# An antibody Fv against a winged helix-turn-helix domain

Target, a winged helix-turn-helix domain-containing protein from Gammaproteobacteria: MDKLKRSQNQIIKDHLLTGQSITRWQAIELYRIATLPTRINQLENTGLTIQRKRVNKDGKHWNVYWIDADNLASGVQS

Starting Fv: VH: EVQLQQSGTVLARPGASVKMSCKASGYTFTDNAMHWVKQRPGQGLEWIGTIQPEVDVPSYNQKFKGKAKLTAVTSASTAYMEVSSLTNEDSAVYYCTRRVVTLDTIVTYWGQGTSVTVSS VL: DVLMTQTPLSLPVSLGDQASISCRSSQSLSEELGKLILEWYLQKPGQSPKLLIYKLSNRASGVPDRFSGSGSGTDFTLKISRVEAEDLGVYYCFQGVGKYTFGGGTKLEIK

Backbone model:
């Protein structure tokens, strides 16, 4: 079956390029990808500008990642 | 069921501002971005911008930077858009829309629209 | 920025006719079609837009099989094999990767 045709980086890229944000928990829940920070770093190395912000709630913290609209236009060109 | 309930019709004067709301129910508000779309009378659809509600961070179509301001209040499951310095060109129906993209499918949900009329 | 140009602007038909609506992008869309979020929306009078076709050719839930989408490169087409009264309204193509762009719309109306 062709699920292996789409790499983990490509799955996260497609998610971000459609204007959606993503957290580590969402990457695991939606895609079973446990290595979101690595995916983000590798995508940035290909030329994407990915925004992030730390959220602190109920004694927990995590990063939210997204691509700003101005940077979405740049991503399409590459 | 997922619902996006938008605030009511606005009649406004030139130079004023209007703030409209989009109250979400039936899903976890912070899971997805909220998008805003403009439609002038008899015209097509135009994307204004997107708010990421978990972080309350907007991004805008360049045409609407300085014109529109997007915010989100997670405790109220509500997204807001403020349109400032109103002119006749801002008379439109404004939609909020939730767009969910997964590996194999896309689902969209639209509010009923907020009509704004700016008197000349 | 990617511009989306629809033709025709108005498409008068008789019920039961086949209808074809064209959408052309100003730039060739990526060969990786799974990354290109090309969609078609229908807006009936007095209603919000509703998704018909997503990811080029997939029908949204509840959309009859008389609707089909196709295309590649810069050229995309929505076809309706037998127009019914419930199909009347304005159709928009939409590009959802990068900066979101709607086509200008095609009004499907009865002759």
């Amino acid at each position: 079956m062709d699920k292996l045709k789409r790499s983990q980086n490509q799955i996260i890229k497609d998610h971000l390029l459609t204007g959606q944000s993503i957290t580590r928990w969402q990457a695991i829940e939606l895609y079973r990808i446990a290595t979101l920070p690595t995916r983000i770093n590798q995508l940035e190395n290909t030329g994407l500008t990915i925004q992030r912000k730390r959220v602190n709630k109920d004694g927990k913290h995590w990063n939210v990642y997204w691509i700003d609209a101005d940077n979405l236009a740049s991503g399409v060109q590459s | 069921e997922v619902q996006l309930q938008q605030s009511g019709t606005v009649l406004a004067r030139p130079g004023a501002s209007v703030k409209m709301s989009c109250k979400a129910s039936g899903y976890t508000f912070t899971d997805n971005a909220m998008h805003w779309v403009k439609q002038r009378p008899g015209q097509g659809l135009e994307w204004i911008g997107t708010i990421q509600p978990e972080v309350d961070v907007p991004s805008y179509n360049q045409k609407f930077k300085g014109k529109a301001k997007l915010t989100a209040v997670t405790s109220a499951s509500t997204a807001y858009m403020e349109v400032s310095s109103l002119t006749n060109e801002d008379s439109a129906v404004y939609y909020c829309t939730r767009r969910v993209v997964t590996l194999d499918t896309i689902v969209t949900y639209w509010g009923q629209g907020t009509s704004v009329t700016v008197s000349s | 920025d990617v511009l989306m140009t629809q033709t025709p602007l108005s498409l008068p038909v008789s019920l039961g006719d086949q209808a074809s609506i064209s959408c052309r992008s100003s730039q060739s869309l990526s060969e990786e079609l799974g990354k290109l979020i090309l969609e078609w929306y229908l807006q009936k009078p007095g209603q919000s837009p509703k998704l018909l076709i997503y990811k080029l050719s997939n029908r949204a839930s509840g959309v009859p099989d008389r609707f089909s989408g196709s295309g590649s490169g810069t050229d995309f087409t929505l076809k309706i094999s037998r127009v019914e009264a419930e199909d009347l309204g304005v159709y928009y193509c939409f590009q959802g990767v990068g900066k979101y762009t709607f086509g200008g719309g095609t009004k499907l109306e009865i002759k």

The site spans the target's helix around Leu17 and Thr18, the following loop, and a strand surface around Val64 and Trp66, with Asp70 nearby. Binder residues are marked HC (heavy chain) or LC (light chain) and numbered sequentially along each chain; unmarked residues are the target's. Every structure and binding effect here is computed, not measured.

## The strand surface and neighboring loop

Q: Does predicted affinity rise or fall with leucine in place of HC Gln52, phenylalanine in place of LC Leu29 and valine in place of LC Leu36?

A: It rises, and this mutant becomes the best design so far. In CDR-H2, HC Leu52 gives up hydrogen bonds to Gly19 and Ser21 but packs against Ser21 and Trp66, suggesting that a nonpolar group suits this spot. In CDR-L1, LC Val36 reaches Asp14 and LC Phe29 grazes Gln77. Backbone hydrogen bonds also rearrange around Gln20, so no single change can claim the gain.

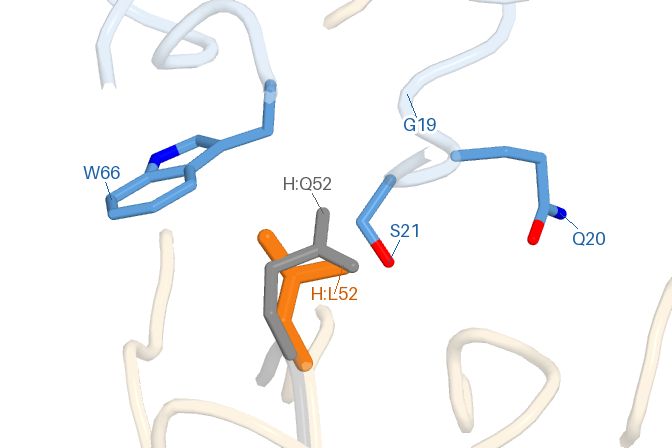
Leucine in place of HC Gln52 near Gly19, Ser21 and Trp66, with the old side chain gray, the new orange and the target blue. Here and below, any dashes link polar atoms that lie close in one sampled model; some don't hold up in repeat predictions, and the text doesn't count them.

Q: Suppose we put threonine in place of HC Val57 and valine in place of HC Thr102. Is that a predicted upgrade?

A: No, a large downgrade. HC Val57 packs on Trp66, whereas threonine only brushes it, perhaps because a hydroxyl suits that aromatic surface less than a methyl. HC Val102 loses a faint touch on Tyr31, and HC Leu103 leaves Ile11.

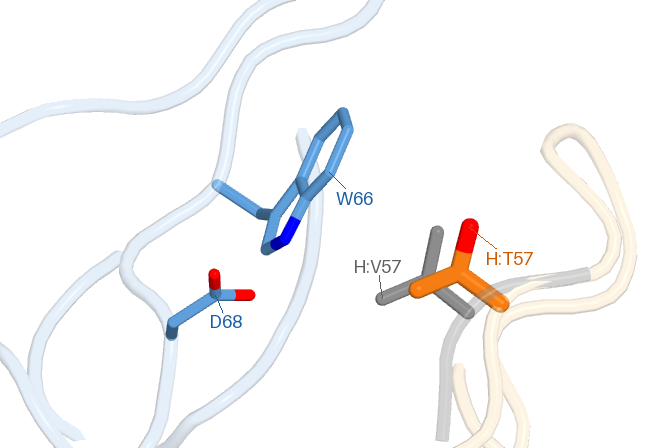
Threonine in place of HC Val57, with Trp66 and Asp68.

Q: Do leucine in place of LC Lys99 and tryptophan in place of LC Tyr100 sacrifice modelled binding strength?

A: No, it is preserved, and the best design so far stays. In CDR-L3, leucine trades the Asp70 salt bridge for packing on Ala69, while tryptophan finds no steady contact. New packing elsewhere, on Leu17 and Gln20, may compensate.

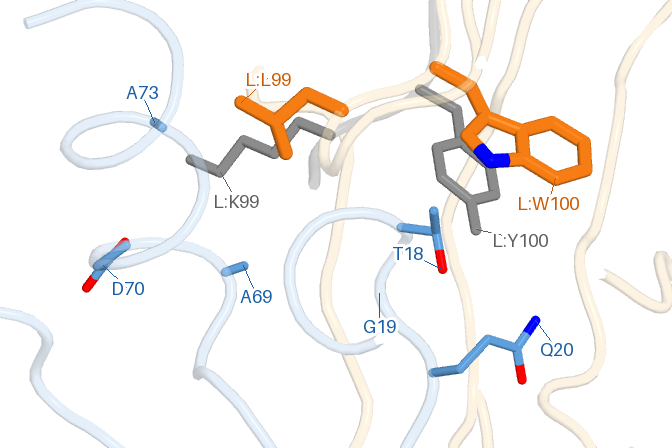
Leucine in place of LC Lys99 and tryptophan in place of LC Tyr100, with Thr18, Ala69 and Asp70.

Q: Is a mutant with histidine in place of HC Ala33, serine in place of HC Arg99 and asparagine in place of LC Lys99 a stronger or weaker candidate?

A: Far weaker, the prediction says. The original HC residues both hydrogen-bond to Gln20 through their backbones, and the lysine pairs with Asp70. The mutant cannot be placed reliably, so its contacts offer no explanation.

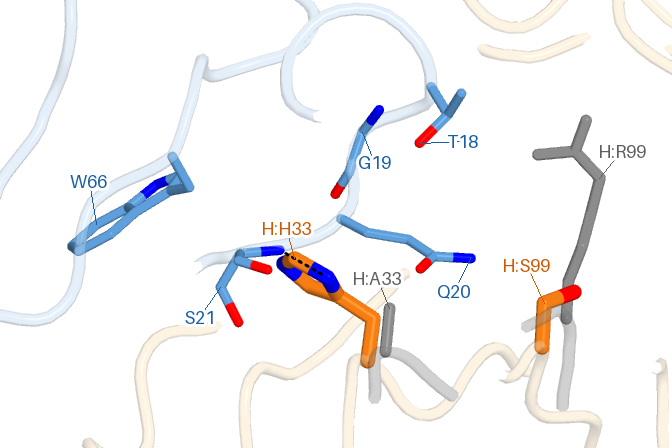
Histidine in place of HC Ala33 and serine in place of HC Arg99, with Thr18, Gln20 and Ser21.

Q: Is computed affinity gained or lost with glutamine in place of HC Val55 and tyrosine in place of HC Arg99?

A: Much is lost, and again no dependable pose emerges. HC Val55 nestles against Lys53, Val64 and Trp66, where a longer, polar side chain may fit poorly. The replacement of HC Arg99, beside Gln20, could equally be responsible.

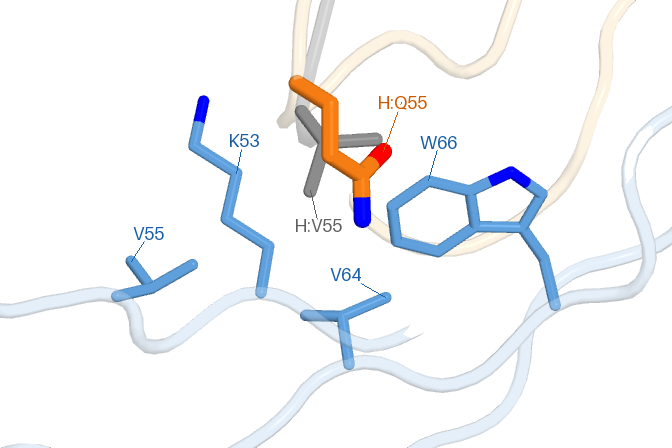
Glutamine in place of HC Val55, with the target's Lys53, Val55, Val64 and Trp66.

Q: Would proline in place of HC Leu52 and alanine in place of LC Ser28 be an upgrade in the model?

A: No, a steep downgrade, with the binding geometry unresolved. The leucine covers Ser21 and Trp66, and the serine's backbone bonds to Gln77. Proline restricts the backbone and might distort CDR-H2, but that is conjecture.

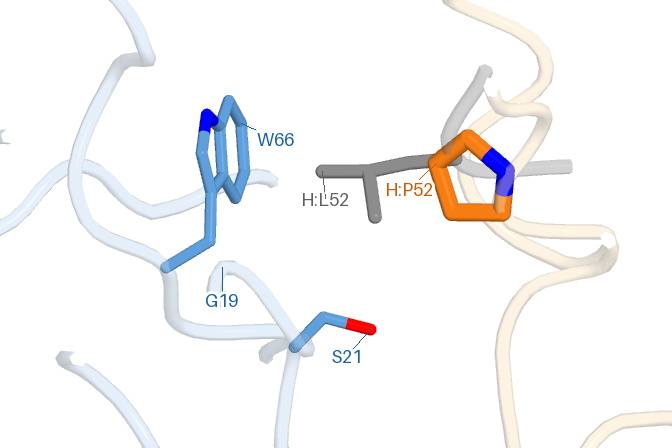
Proline in place of HC Leu52, with Gly19, Ser21 and Trp66.

## The helical face

Q: Is predicted strength sacrificed with asparagine in place of LC Val97 and phenylalanine in place of LC Tyr100?

A: No, it holds level, and neither change is kept. Asparagine, like valine, only skims Leu72 and Val76, adding a faint touch on Leu17. Both aromatic rings merely graze Thr18, so there is probably little to lose.

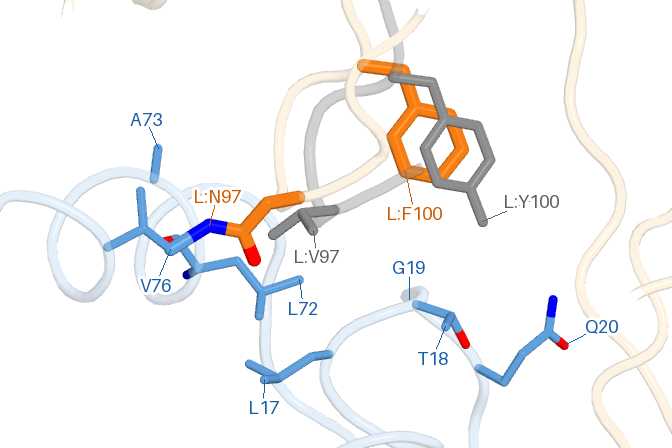
Asparagine in place of LC Val97 and phenylalanine in place of LC Tyr100, with Leu17, Thr18, Leu72 and Val76.

Q: Do phenylalanine in place of HC Leu103, aspartate in place of LC Gly96 and threonine in place of LC Tyr100 make a stronger or weaker candidate?

A: Weaker, by prediction. In CDR-H3, phenylalanine keeps Tyr31 but loses leucine's packing on Ile11 and backbone bond to Arg6; the rigid ring may fit less well. The aspartate hardly reaches the target, the threonine makes no lasting contact, and HC Lys65 loses its salt bridge to Asp70.

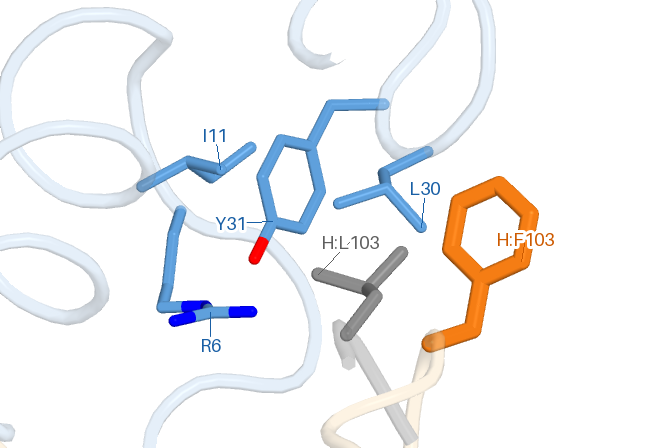
Phenylalanine in place of HC Leu103, with Arg6, Ile11 and Tyr31.

Q: What happens to modelled affinity with methionine in place of HC Val101 and tyrosine in place of LC Val97?

A: It improves, and both changes carry forward. Methionine extends valine's contact on Thr18 to His15, while tyrosine turns a glancing touch on Val76 into real packing. Both plausibly bury more surface.

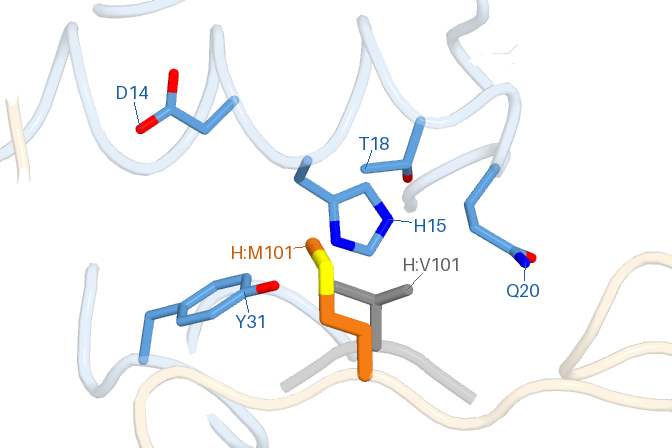
Methionine in place of HC Val101, with His15, Thr18 and Gln20.

Q: Suppose we try methionine in place of HC Leu103 and tyrosine in place of LC Lys99. Should we expect better binding?

A: No, a predicted downgrade. Methionine still packs on Ile11 and Tyr31. Tyrosine keeps Ala69 but cannot form the Asp70 salt bridge. Since the earlier leucine mutant lost that bridge without a net cost, this is an incomplete explanation.

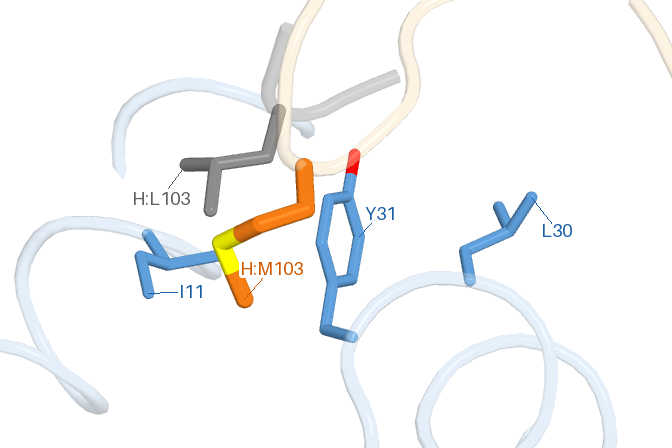
Methionine in place of HC Leu103, with Ile11, Leu30 and Tyr31.

## The surface around Leu17

Q: Do leucine in place of HC Ser59, arginine in place of LC Glu32 and valine in place of LC Gly98 cost computed binding strength?

A: Yes, they do. Leucine packs on Asp68 and Ala69, and arginine on Asp14, Leu17 and Thr18, where their predecessors hardly touch the target. But valine, resting on Leu72, loses glycine's backbone-to-backbone hydrogen bond with Leu17, which may outweigh the added packing.

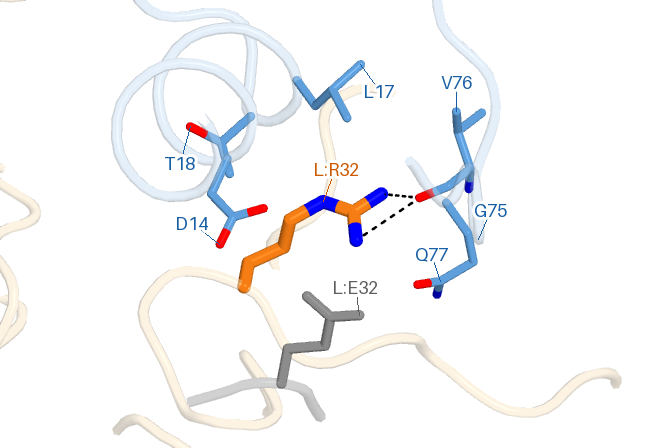
Arginine in place of LC Glu32 near Asp14, Leu17 and Thr18, with the old binder laid onto the new pose.

Q: Is the candidate stronger or weaker with serine in place of HC Val57 and arginine in place of LC Gly98?

A: Weaker, the model suggests. Serine still contacts Trp66, though with less nonpolar surface to offer. Arginine lies on Leu72, and the Leu17 hydrogen bond again disappears. Perhaps only glycine lets the backbone approach so closely.

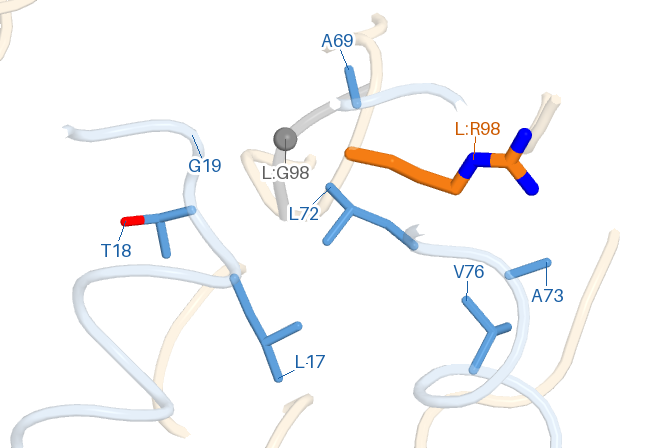
Arginine in place of LC Gly98, with Leu17, Leu72 and Val76.

Q: Does predicted affinity grow or shrink with proline in place of LC Ser28, asparagine in place of LC Leu33 and lysine in place of LC Gly98?

A: It shrinks sharply. Lysine reaches Ala73 and Val76, but the Leu17 bond is missing once more. Asparagine gives up leucine's packing on Asp14, and proline loses faint contacts with Val76 and Gln77, so the damage may be shared.

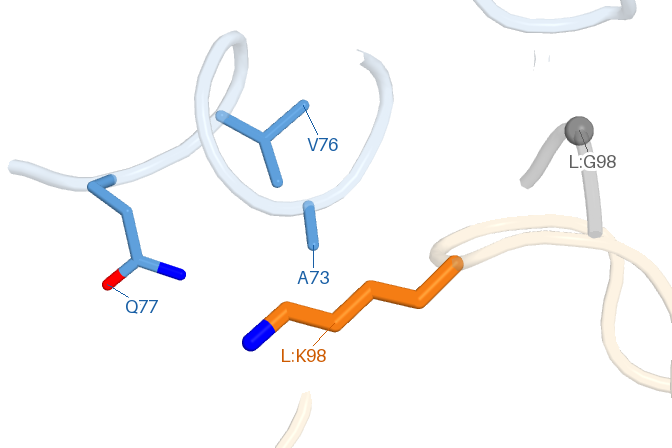
Lysine in place of LC Gly98 near Ala73, Val76 and Gln77, with the old binder laid onto the new pose.

Q: Would valine in place of LC Ile37 and isoleucine in place of LC Leu38 upgrade modelled binding?

A: Yes, and this mutant becomes the best design so far. Neither original residue steadily contacts the target, and afterward valine only brushes Thr18. LC Lys99 adds packing on Asp70, while LC Phe29 leaves Val76. These contacts hardly explain the gain; CDR-L1 may simply settle differently.

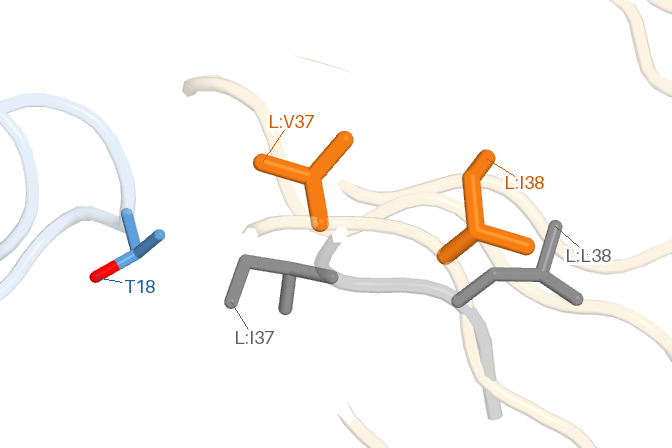
Valine in place of LC Ile37 and isoleucine in place of LC Leu38, with Thr18.

## Thr18, Gln20 and their surroundings

Q: Do lysine in place of HC Arg99 and valine in place of HC Met101 sacrifice expected strength?

A: No, it is about unchanged, and the mutant is set aside. Lysine's backbone bonds to Gln20, which arginine now barely reaches, while valine loses methionine's packing on Thr18. The two effects may cancel, or both may be small.

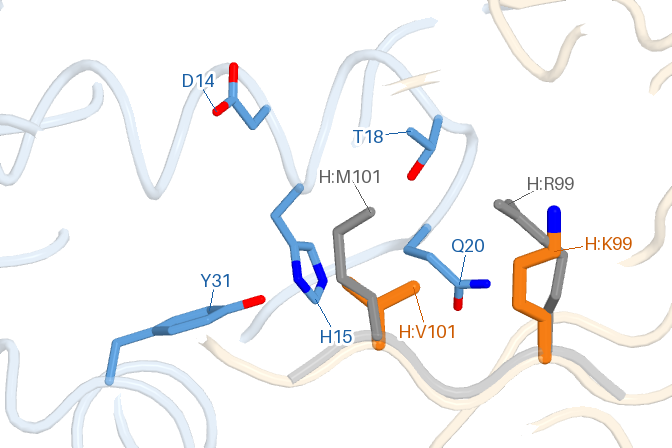
Valine in place of HC Met101 and lysine in place of HC Arg99, with Thr18, Gln20 and Tyr31.

Q: Are lysine in place of HC Arg99 and threonine in place of HC Val107 a stronger or weaker option?

A: Neither; they are predicted to be equivalent and are not adopted. Lysine again bonds to Gln20 through its backbone, and HC position 107 makes no steady contact either way. A long, positive side chain seems acceptable at HC position 99 in either form.

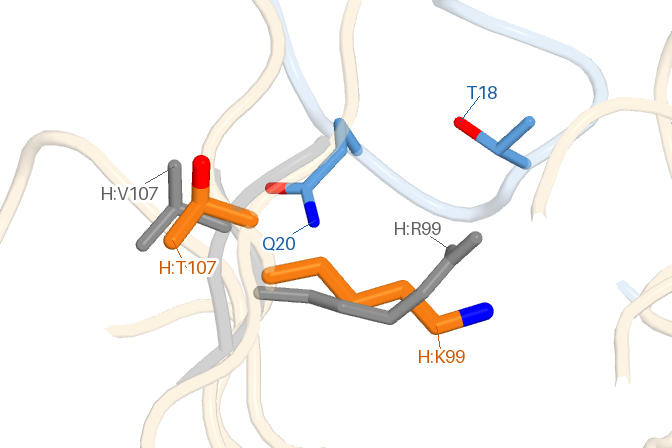
Lysine in place of HC Arg99 and threonine in place of HC Val107, with Thr18 and Gln20.

Q: Is computed affinity gained or lost with leucine in place of HC Asn32 and leucine in place of LC Tyr97?

A: Neither, so the best design so far stands. LC Leu97 covers Leu17, Leu72 and Val76 just as tyrosine does, and HC Leu32 firms up a light touch on Gln20. A new salt bridge to Lys13 appears, but the bonds from HC Asp31 to Gln26 and HC Lys65 to Asp70 vanish, apparently an even trade.

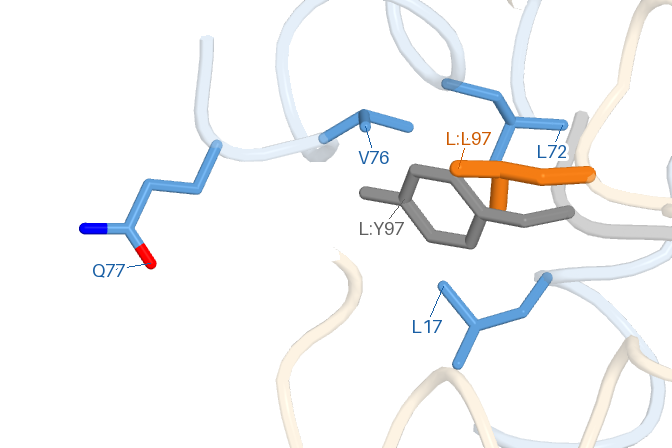
Leucine in place of LC Tyr97, with Leu17, Leu72 and Val76.

## The interface as a whole

The best design overall carries HC Leu52 and Met101 with LC Phe29, Val36, Val37, Ile38 and Tyr97. Its interface is confidently modelled, and it is predicted to bind far better than the start.

Final Fv: VH: EVQLQQSGTVLARPGASVKMSCKASGYTFTDNAMHWVKQRPGQGLEWIGTILPEVDVPSYNQKFKGKAKLTAVTSASTAYMEVSSLTNEDSAVYYCTRRVMTLDTIVTYWGQGTSVTVSS VL: DVLMTQTPLSLPVSLGDQASISCRSSQSFSEELGKVVIEWYLQKPGQSPKLLIYKLSNRASGVPDRFSGSGSGTDFTLKISRVEAEDLGVYYCFQGYGKYTFGGGTKLEIK

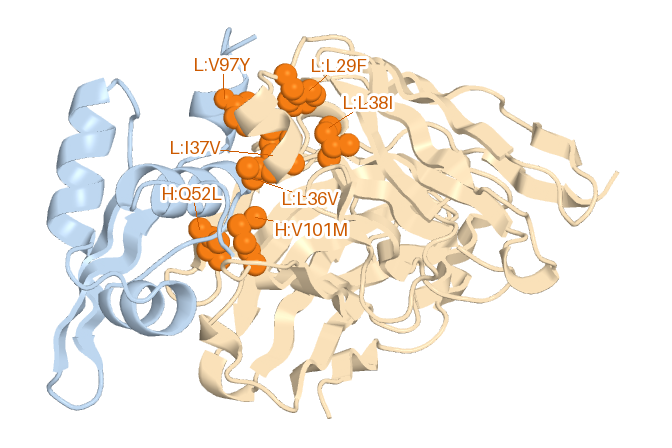
The final complex, target pale blue and binder pale orange, with side chains that differ from the start as orange spheres.

Since every mutant combines changes, these preferences are inferences. The predictions favor aliphatic side chains at HC 52, 55 and 57 against the Trp66 surface, leucine at HC 103 against Ile11 and Tyr31, and tyrosine or leucine at LC 97 against Leu17, Leu72 and Val76. They favor glycine at LC 98 for its backbone bond to Leu17 and arginine or lysine at HC 99, with HC Lys65 and LC Lys99 meeting Asp70. HC 101 and LC 100 appear more forgiving. They disfavor any side chain tried at LC 98, proline at HC 52, polar replacements at HC 55 and 57, and added packing that displaces backbone hydrogen bonds to Leu17.